The target is methylated-DNA--protein-cysteine methyltransferase: MKHFYEKVYEITRQVPAGKVTTYGLIARSIGSPQSARMVGWALNAKKAWLDGIPAHRVVNRKGLLTGSKYFPGNSMAELLENEGIEIDNNQIIDLDKHLWDPSQF

The starting binder is a nanobody, numbered sequentially along its chain: EVQLLESGGGEVQPGGSLRLSCAASGFTISSYFMSWYRQAPGKQREWVSIINQGGIILYAESVKGRFTISRDNAKNTLYLQMSSLRAEDTAVYYCARLDDDDDFDPDNVENDYWGQGTLVTVKP

Co-folded model of the target and the binder:
């Protein structure tokens, strides 16, 4: 059986450039619907960085970049902006436009 | 009334061990996400470990392999077994019950319940 981290990382790898998902949507798709906080901590662990997981494409349910302080130099917003996603005040503008729901695959 | 009471802190030599306890009242700990945080003097509060309702556990990288979170449902108590302690582990340790509006925002803890903390000092 896959560990919680592995399930989170598998889903996160699938998020396309220019799209985002949420901690809560990942939690639901892996069968742990109230584990959004654990998803966040798994994605901001050193292992996610070493495995090249696109953690910058995961935001909270309001589109806020709540994981940004765990990126070097607060680069989370820059990574998203380079992918064509507009950010204002640490929040994605028009989240629904960019949302990728893992349960629809 | 929800209450969390931490105990077990104290002074310890480097390489030593301590077990922290968090006695909970007003709720059943196995029904909630329970967590340990710590705050060293002059530093921001840092997440240490979390256990969910189903017993799935995560640790911060800095404590992985040295700390073990557990709970005793009969005593309604959360534990943190700390071993191989280092000077950088010196902090006030807090037990927390995480709110039902679970989302990942490390700066937004207004709806969580916190204990008063217990001081752990690792001597140089």
């Amino acid at each position: 059986m896959k560990h919680f981290y592995e399930k989170v990382y598998e889903i996160t790898r699938q998020v396309p450039a220019g799209k985002v998902t949420t901690y809560g949507l990942i939690a639901r798709s892996i069968g742990s619907p109230q584990s959004a906080r654990m998803v966040g901590w798994a994605l901001n662990a050193k292992k996610a960085w070493l495995d090249g997981i696109p953690a910058h494409r995961v935001v909270n349910r309001k589109g806020l970049l709540t994981g940004s302080k765990y990126f070097p130099g607060n680069s989370m917003a820059e990574l998203l902006e380079n992918e064509g996603i507009e950010i204002d005040n640490n929040q994605i503008i028009d989240l629904d436009k960019h949302l990728w729901d893992p349960s629809q695959f | 009334e929800v209450q969390l009471l931490e105990s077990g802190g104290g002074e310890v030599q480097p390489g030593g061990s301590l077990r922290l306890s968090c006695a909970a009242s007003g709720f059943t700990i196995s029904s909630y996400f329970m967590s340990w945080y710590r705050q060293a003097p002059g530093k921001q509060r840092e997440w240490v470990s979390i256990i969910n309702q189903g017993g799935i556990i995560l640790y911060a990288e800095s404590v992985k392999g040295r700390f073990t979170i557990s709970r005793d449902n009969a005593k309604n108590t959360l534990y943190l077994q700390m071993s191989s302690l280092r000077a950088e582990d010196t902090a006030v340790y807090y037990c927390a019950r995480l709110d039902d509006d679970d989302d990942f925002d490390p700066d937004n803890v207004e709806n969580d319940y916190w204990g008063q903390g217990t001081l752990v000092t690792v001597k140089p």

All structures and changes in binding described here come from prediction, not from measurement.

The first candidate, F104V in the binder's CDR3, is disfavored by the calculation. F104 lies against target Y23, R37, G40, W41 and N44, and its backbone hydrogen-bonds to target T66. The mutant cannot be placed reliably, but a short, branched valine probably fails to cover the surface that the aromatic ring spans. The starting design remains the parent sequence, on which further mutations are made.

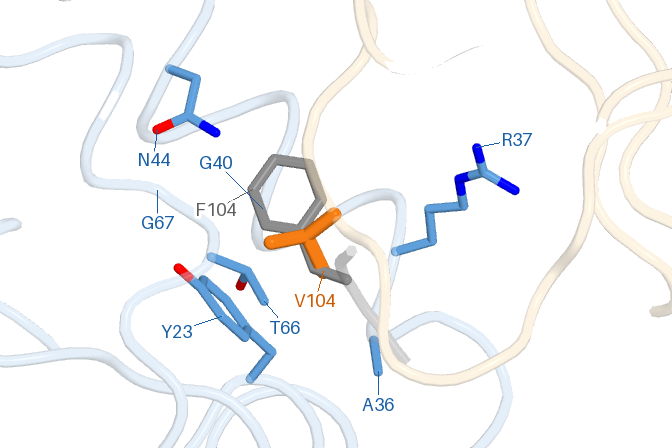
F104V is shown with the old side chain in gray, the new one in orange, and target residues including Y23, R37 and N44 in blue. Throughout, dashed lines are the polar contacts of just the one model drawn; the text counts only contacts that most of the models share.

The combination I57V/L98H/D102P is predicted to be damaging and is set aside. In the parent sequence, I57 only grazes target M38, L98 rests on target R37, and D102 forms a salt bridge with that arginine while hydrogen-bonding to the target backbone at A36 and R37. Proline supplies neither the charge nor the side-chain acceptors, a plausible cost, although the mutations are not separated and no dependable structure results.

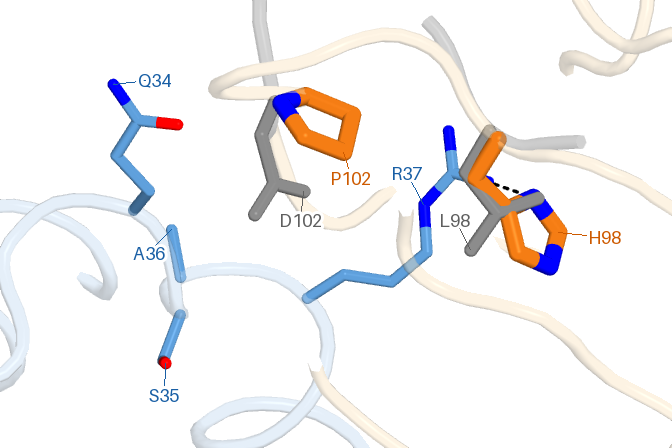
D102P and L98H appear beside target Q34, S35, A36 and R37.

The calculation also disfavors I57N/D101L/D103E. Binder I57 and D101 are peripheral, whereas D103 hydrogen-bonds to target N60 and the R61 backbone and pairs with the charge of R61. Glutamate preserves the charge but carries it one methylene farther out, which may spoil this geometry. The mutant's binding mode is unresolved, and the parent sequence stands.

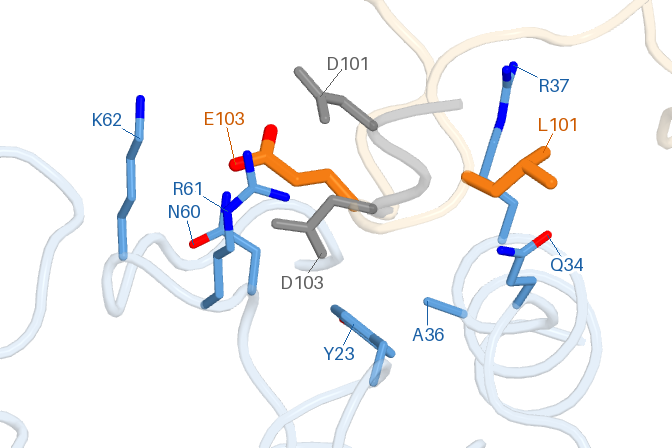
D103E and D101L are drawn with target residues including Q34, R37, N60 and R61.

I57T/L98P/E110D is predicted to be advantageous and becomes the parent sequence. The mutated side chains explain little: T57 still grazes target M38, P98 touches target R37 less than leucine does, and position 110 has no persistent partner either way. Elsewhere, binder F33 shifts from target S35 to R37, binder N52 gains a hydrogen bond to target S35, and framework W47 reaches target A45. The benefit may come from a resettling of the interface, and no single mutation can be credited.

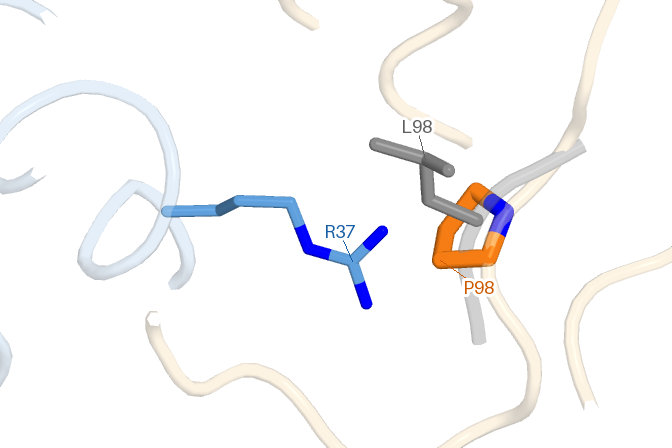
L98P is shown next to target R37.

Q53S/N108D/V109T is strongly disfavored by the calculation and is discarded. Binder Q53 and V109 only brush target Q34 and R37, respectively, and binder N108 makes no lasting contact. Such marginal interactions do not account for so large an effect, and there is no trustworthy model of the mutant to consult.

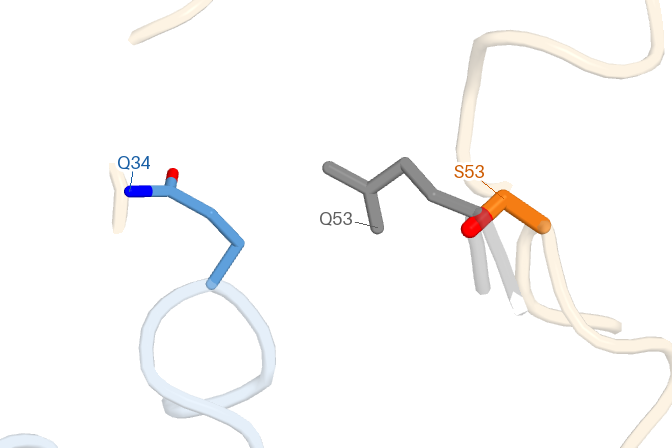
Q53S is shown next to target Q34.

A related candidate, Q53S/D100N/N108D, is predicted to be severely damaging as well. Binder D100 has no steady partner in the parent sequence, and the mutant complex is again uncertain. The shared mutations Q53S and N108D fall under suspicion, but neither is tested alone.

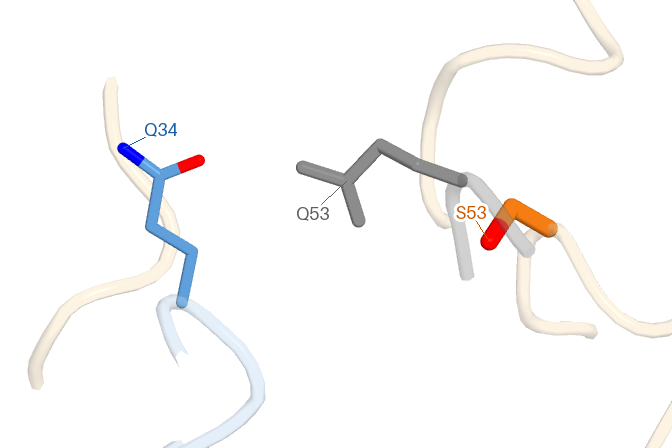
The Q53S mutation of this candidate appears with target Q34.

With F33D/I50L/D103G, the calculation is strongly unfavorable, leaving the parent sequence unchanged. Binder F33 lies on target R37, and binder I50 on target M38. Glycine at 103 removes the carboxylate that engages target N60 and R61 and may also loosen CDR3. With no reliable placement, this candidate alone cannot show which loss matters.

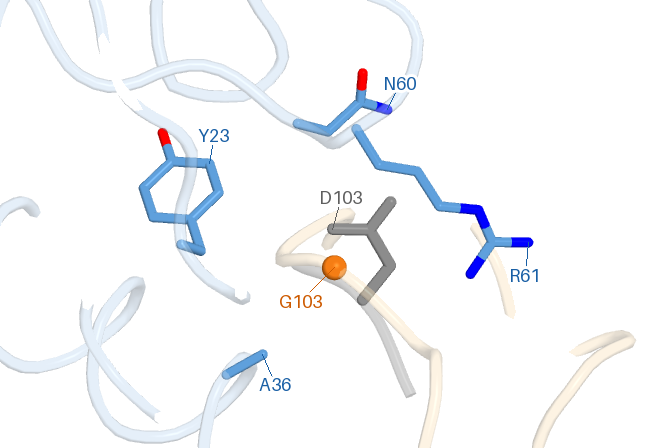
D103G is drawn among target Y23, A36, N60 and R61.

L58V/P106Y/D112E is predicted to be highly damaging and is not kept. Binder L58 contacts target F4, M38 and A42; binder P106 fits against target W41, T66, K69 and Y70; and binder D112 pairs with target R37. A shorter aliphatic group, a bulky ring in place of proline or a longer acid could each disturb the fit, and the prediction gives no clear structure to distinguish them.

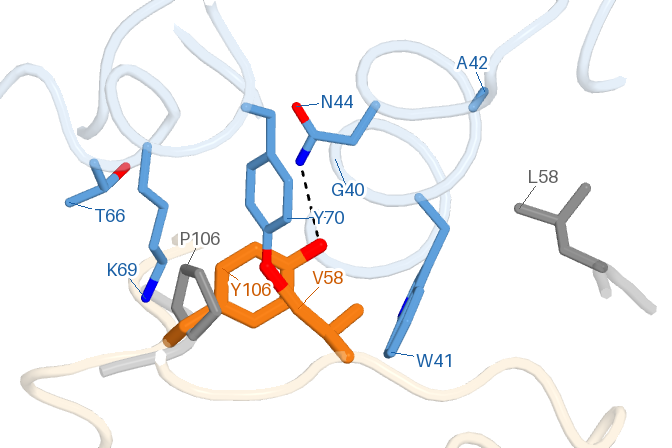
P106Y and L58V appear with target residues including W41, A42, T66, K69 and Y70.

On its own, F33D is strongly favored by the calculation and is carried forward. In CDR1, a ring resting on target R37 gives way to a carboxylate that forms a salt bridge with it. Binder I50 gains contact with target R37 and W41, and binder L58 with W41, although binder D103 loses hydrogen bonds to target R37 and N60, and binder F104 leaves R37. Charge complementarity is the likely source of the gain. The result also suggests that the earlier penalty of F33D/I50L/D103G involves I50L, D103G or both.

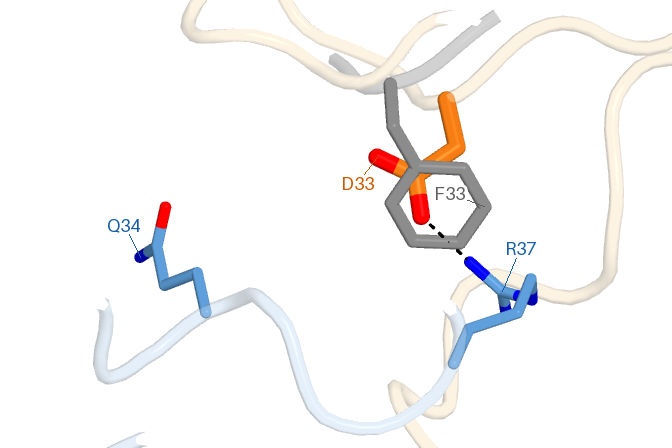
F33D is shown with target Q34 and R37.

D33E/L58N/D101V is predicted to be advantageous, giving a new parent sequence. The longer E33 trades the salt bridge for hydrogen bonds to the target backbone at R37 and M38, near the start of a helix, where exposed amides commonly welcome a carboxylate. N58 replaces leucine's nonpolar contacts with a hydrogen bond to the backbone of target W41. V101 rests on target Q34, giving up the aspartate's bonds to target R37 and R61. Binder Q53 also gains hydrogen bonds to target Q34 and S35. Better polar matching may underlie the gain, which belongs to the mutations jointly.

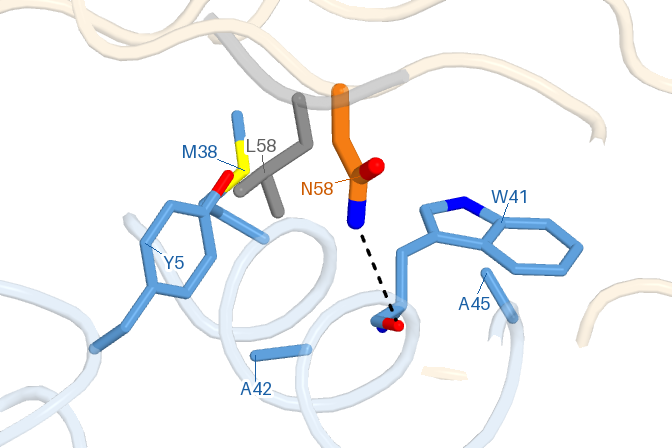
L58N is drawn with target Y5, M38, W41, A42 and A45.

E33F/N58L/P98L, which restores the starting residues at these positions, is strongly disfavored by the calculation. F33 lies against target S35 and M38, L58 covers target F4, Y5, M38 and A42, and L98 contacts target R37 as proline does. The hydrogen bonds from positions 33 and 58 to the target backbone disappear, and the added nonpolar contact apparently cannot compensate. The parent sequence is retained.

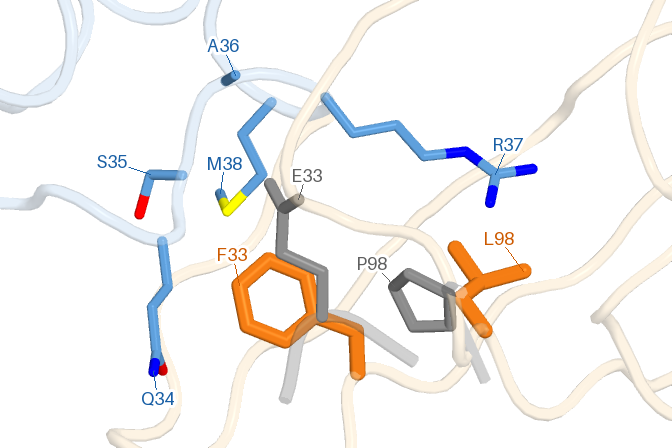
E33F and P98L appear beside the target stretch from Q34 to M38.

The prediction for Q53R/N58M/P98L is severely damaging. R53 still hydrogen-bonds to target Q34 but no longer to S35, and M58 spreads over target F4, Y5, M38, W41 and A42 without asparagine's bond to the backbone. L98 stays on target R37, while binder E33 loses its hold there. Again hydrogen bonds seem to outweigh extra packing, although P98L, common to both rejected candidates, could also contribute.

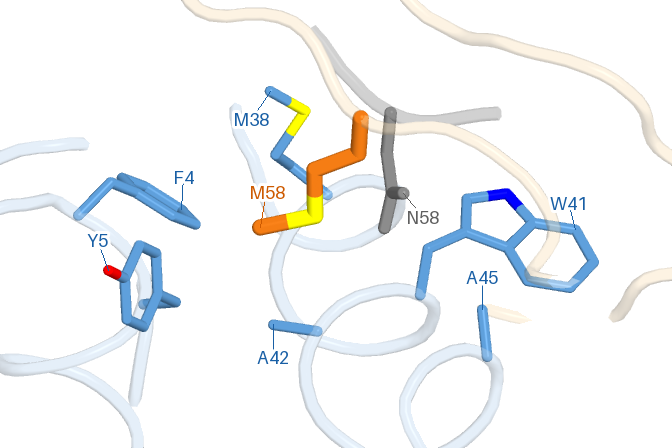
N58M is shown among target F4, Y5, M38, W41, A42 and A45.

The calculation strongly disfavors N58W/V101S/D107E. The mutations alter the binder residues that bond to the backbone of target W41, rest on target Q34 and pair with target K69, respectively. Tryptophan may be too large for the site that asparagine occupies, but no credible complex emerges to confirm this, and the candidate is dropped.

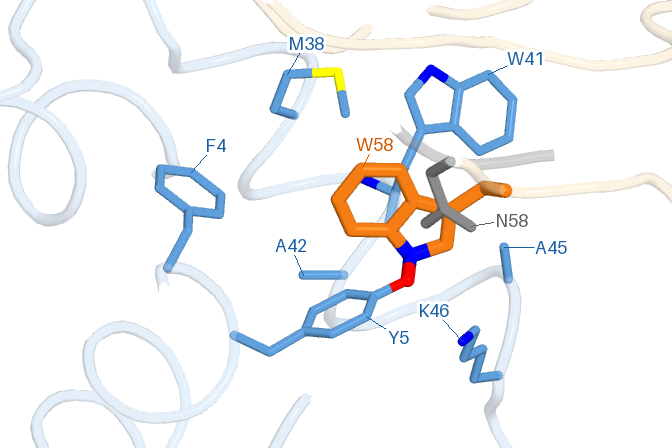
N58W is drawn with target residues including F4, Y5, W41 and K46.

The single mutation P106E is predicted to be highly damaging. Proline lies against target W41, whereas glutamate contacts target T66 and K69 and makes a backbone hydrogen bond to the latter. Other contacts appear, but binder N58 loses its bond to target W41, binder D100 its bond to target R37, and framework W47 its contact with target A45. Proline, which is retained, probably both covers the target tryptophan and holds CDR3 in shape.

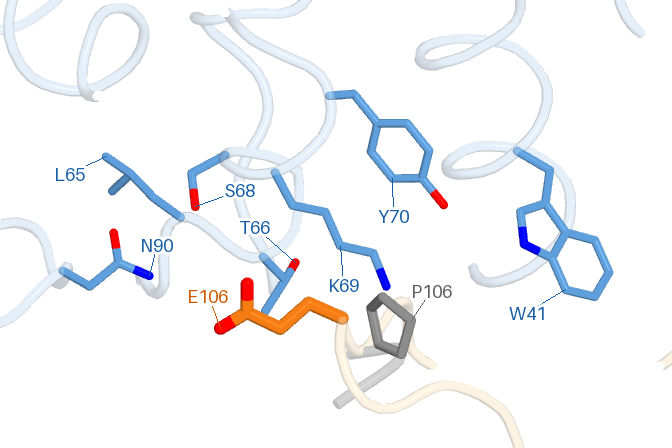
P106E appears with target residues including W41, T66, K69 and Y70.

T57F is predicted to be tolerated, with essentially no change, so the parent sequence keeps threonine. Either residue hydrogen-bonds to target Y5 through its backbone, which may explain why such different side chains fare alike.

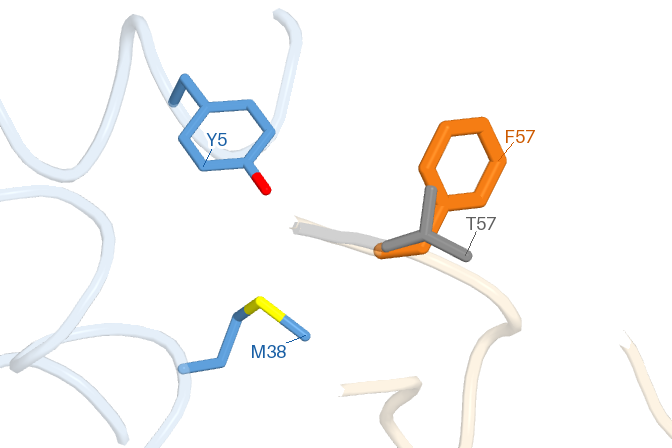
T57F is shown beside target Y5 and M38.

E33Y/V101T/V109T is heavily disfavored by the calculation and is not adopted. Tyrosine removes the carboxylate that meets the target backbone at R37 and M38, while the threonines add polarity where valines touch target Q34 and, faintly, R37. Loss of the acid would fit the other results at position 33, but it is not isolated here and the mutant's orientation is uncertain.

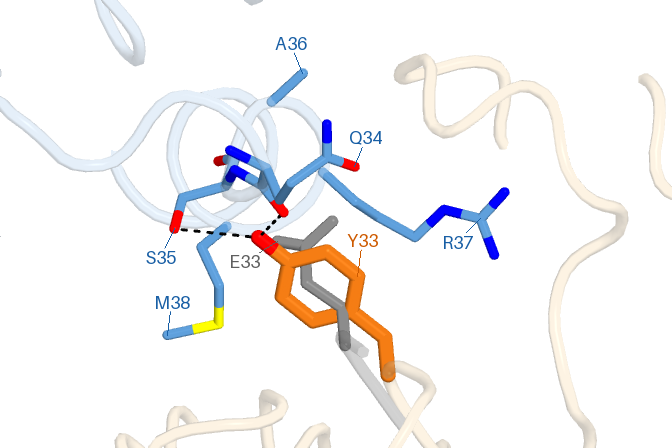
E33Y is drawn beside target Q34, S35, A36, R37 and M38.

The best design overall carries F33E/I57T/L58N/L98P/D101V/E110D and is strongly favored by the calculation over the starting nanobody: EVQLLESGGGEVQPGGSLRLSCAASGFTISSYEMSWYRQAPGKQREWVSIINQGGITNYAESVKGRFTISRDNAKNTLYLQMSSLRAEDTAVYYCARPDDVDDFDPDNVDNDYWGQGTLVTVKP

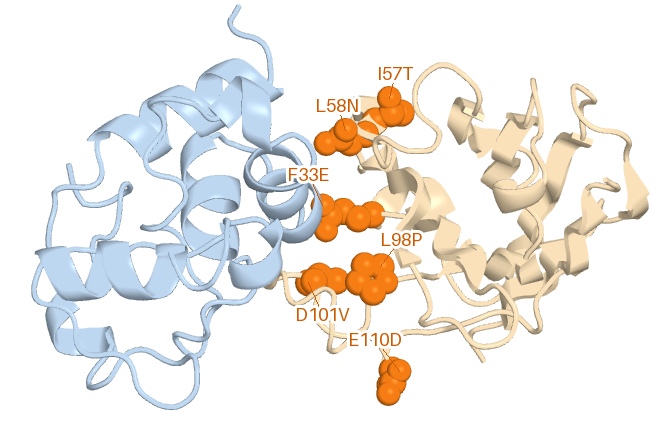
The final complex has the target in pale blue, the binder in pale orange, and the side chains that differ from the start as orange spheres.

For this target, the predictions favor a binder that combines acidic groups with well-placed hydrogen bonds. The clearest preference is for an acid at binder position 33, facing target R37. In the final model, binder D112, D100, D102 and D107 pair with target R37, R61, R28 and K69, respectively, and binder D103 hydrogen-bonds to target N60 and R61. Amide side chains at binder positions 52, 53 and 58 bond to target S35 and the backbone of Q34 and W41, though none is tested alone.

Nonpolar contact is favored at particular sites: phenylalanine at binder position 104 and proline at 106, which join binder W47 and I50 around target W41. Binder position 57 accepts either threonine or phenylalanine. The predictions argue against valine at 104 and glutamate at 106 and, less directly, against an aromatic ring at 33, a large hydrophobe in place of N58, or replacement of D103.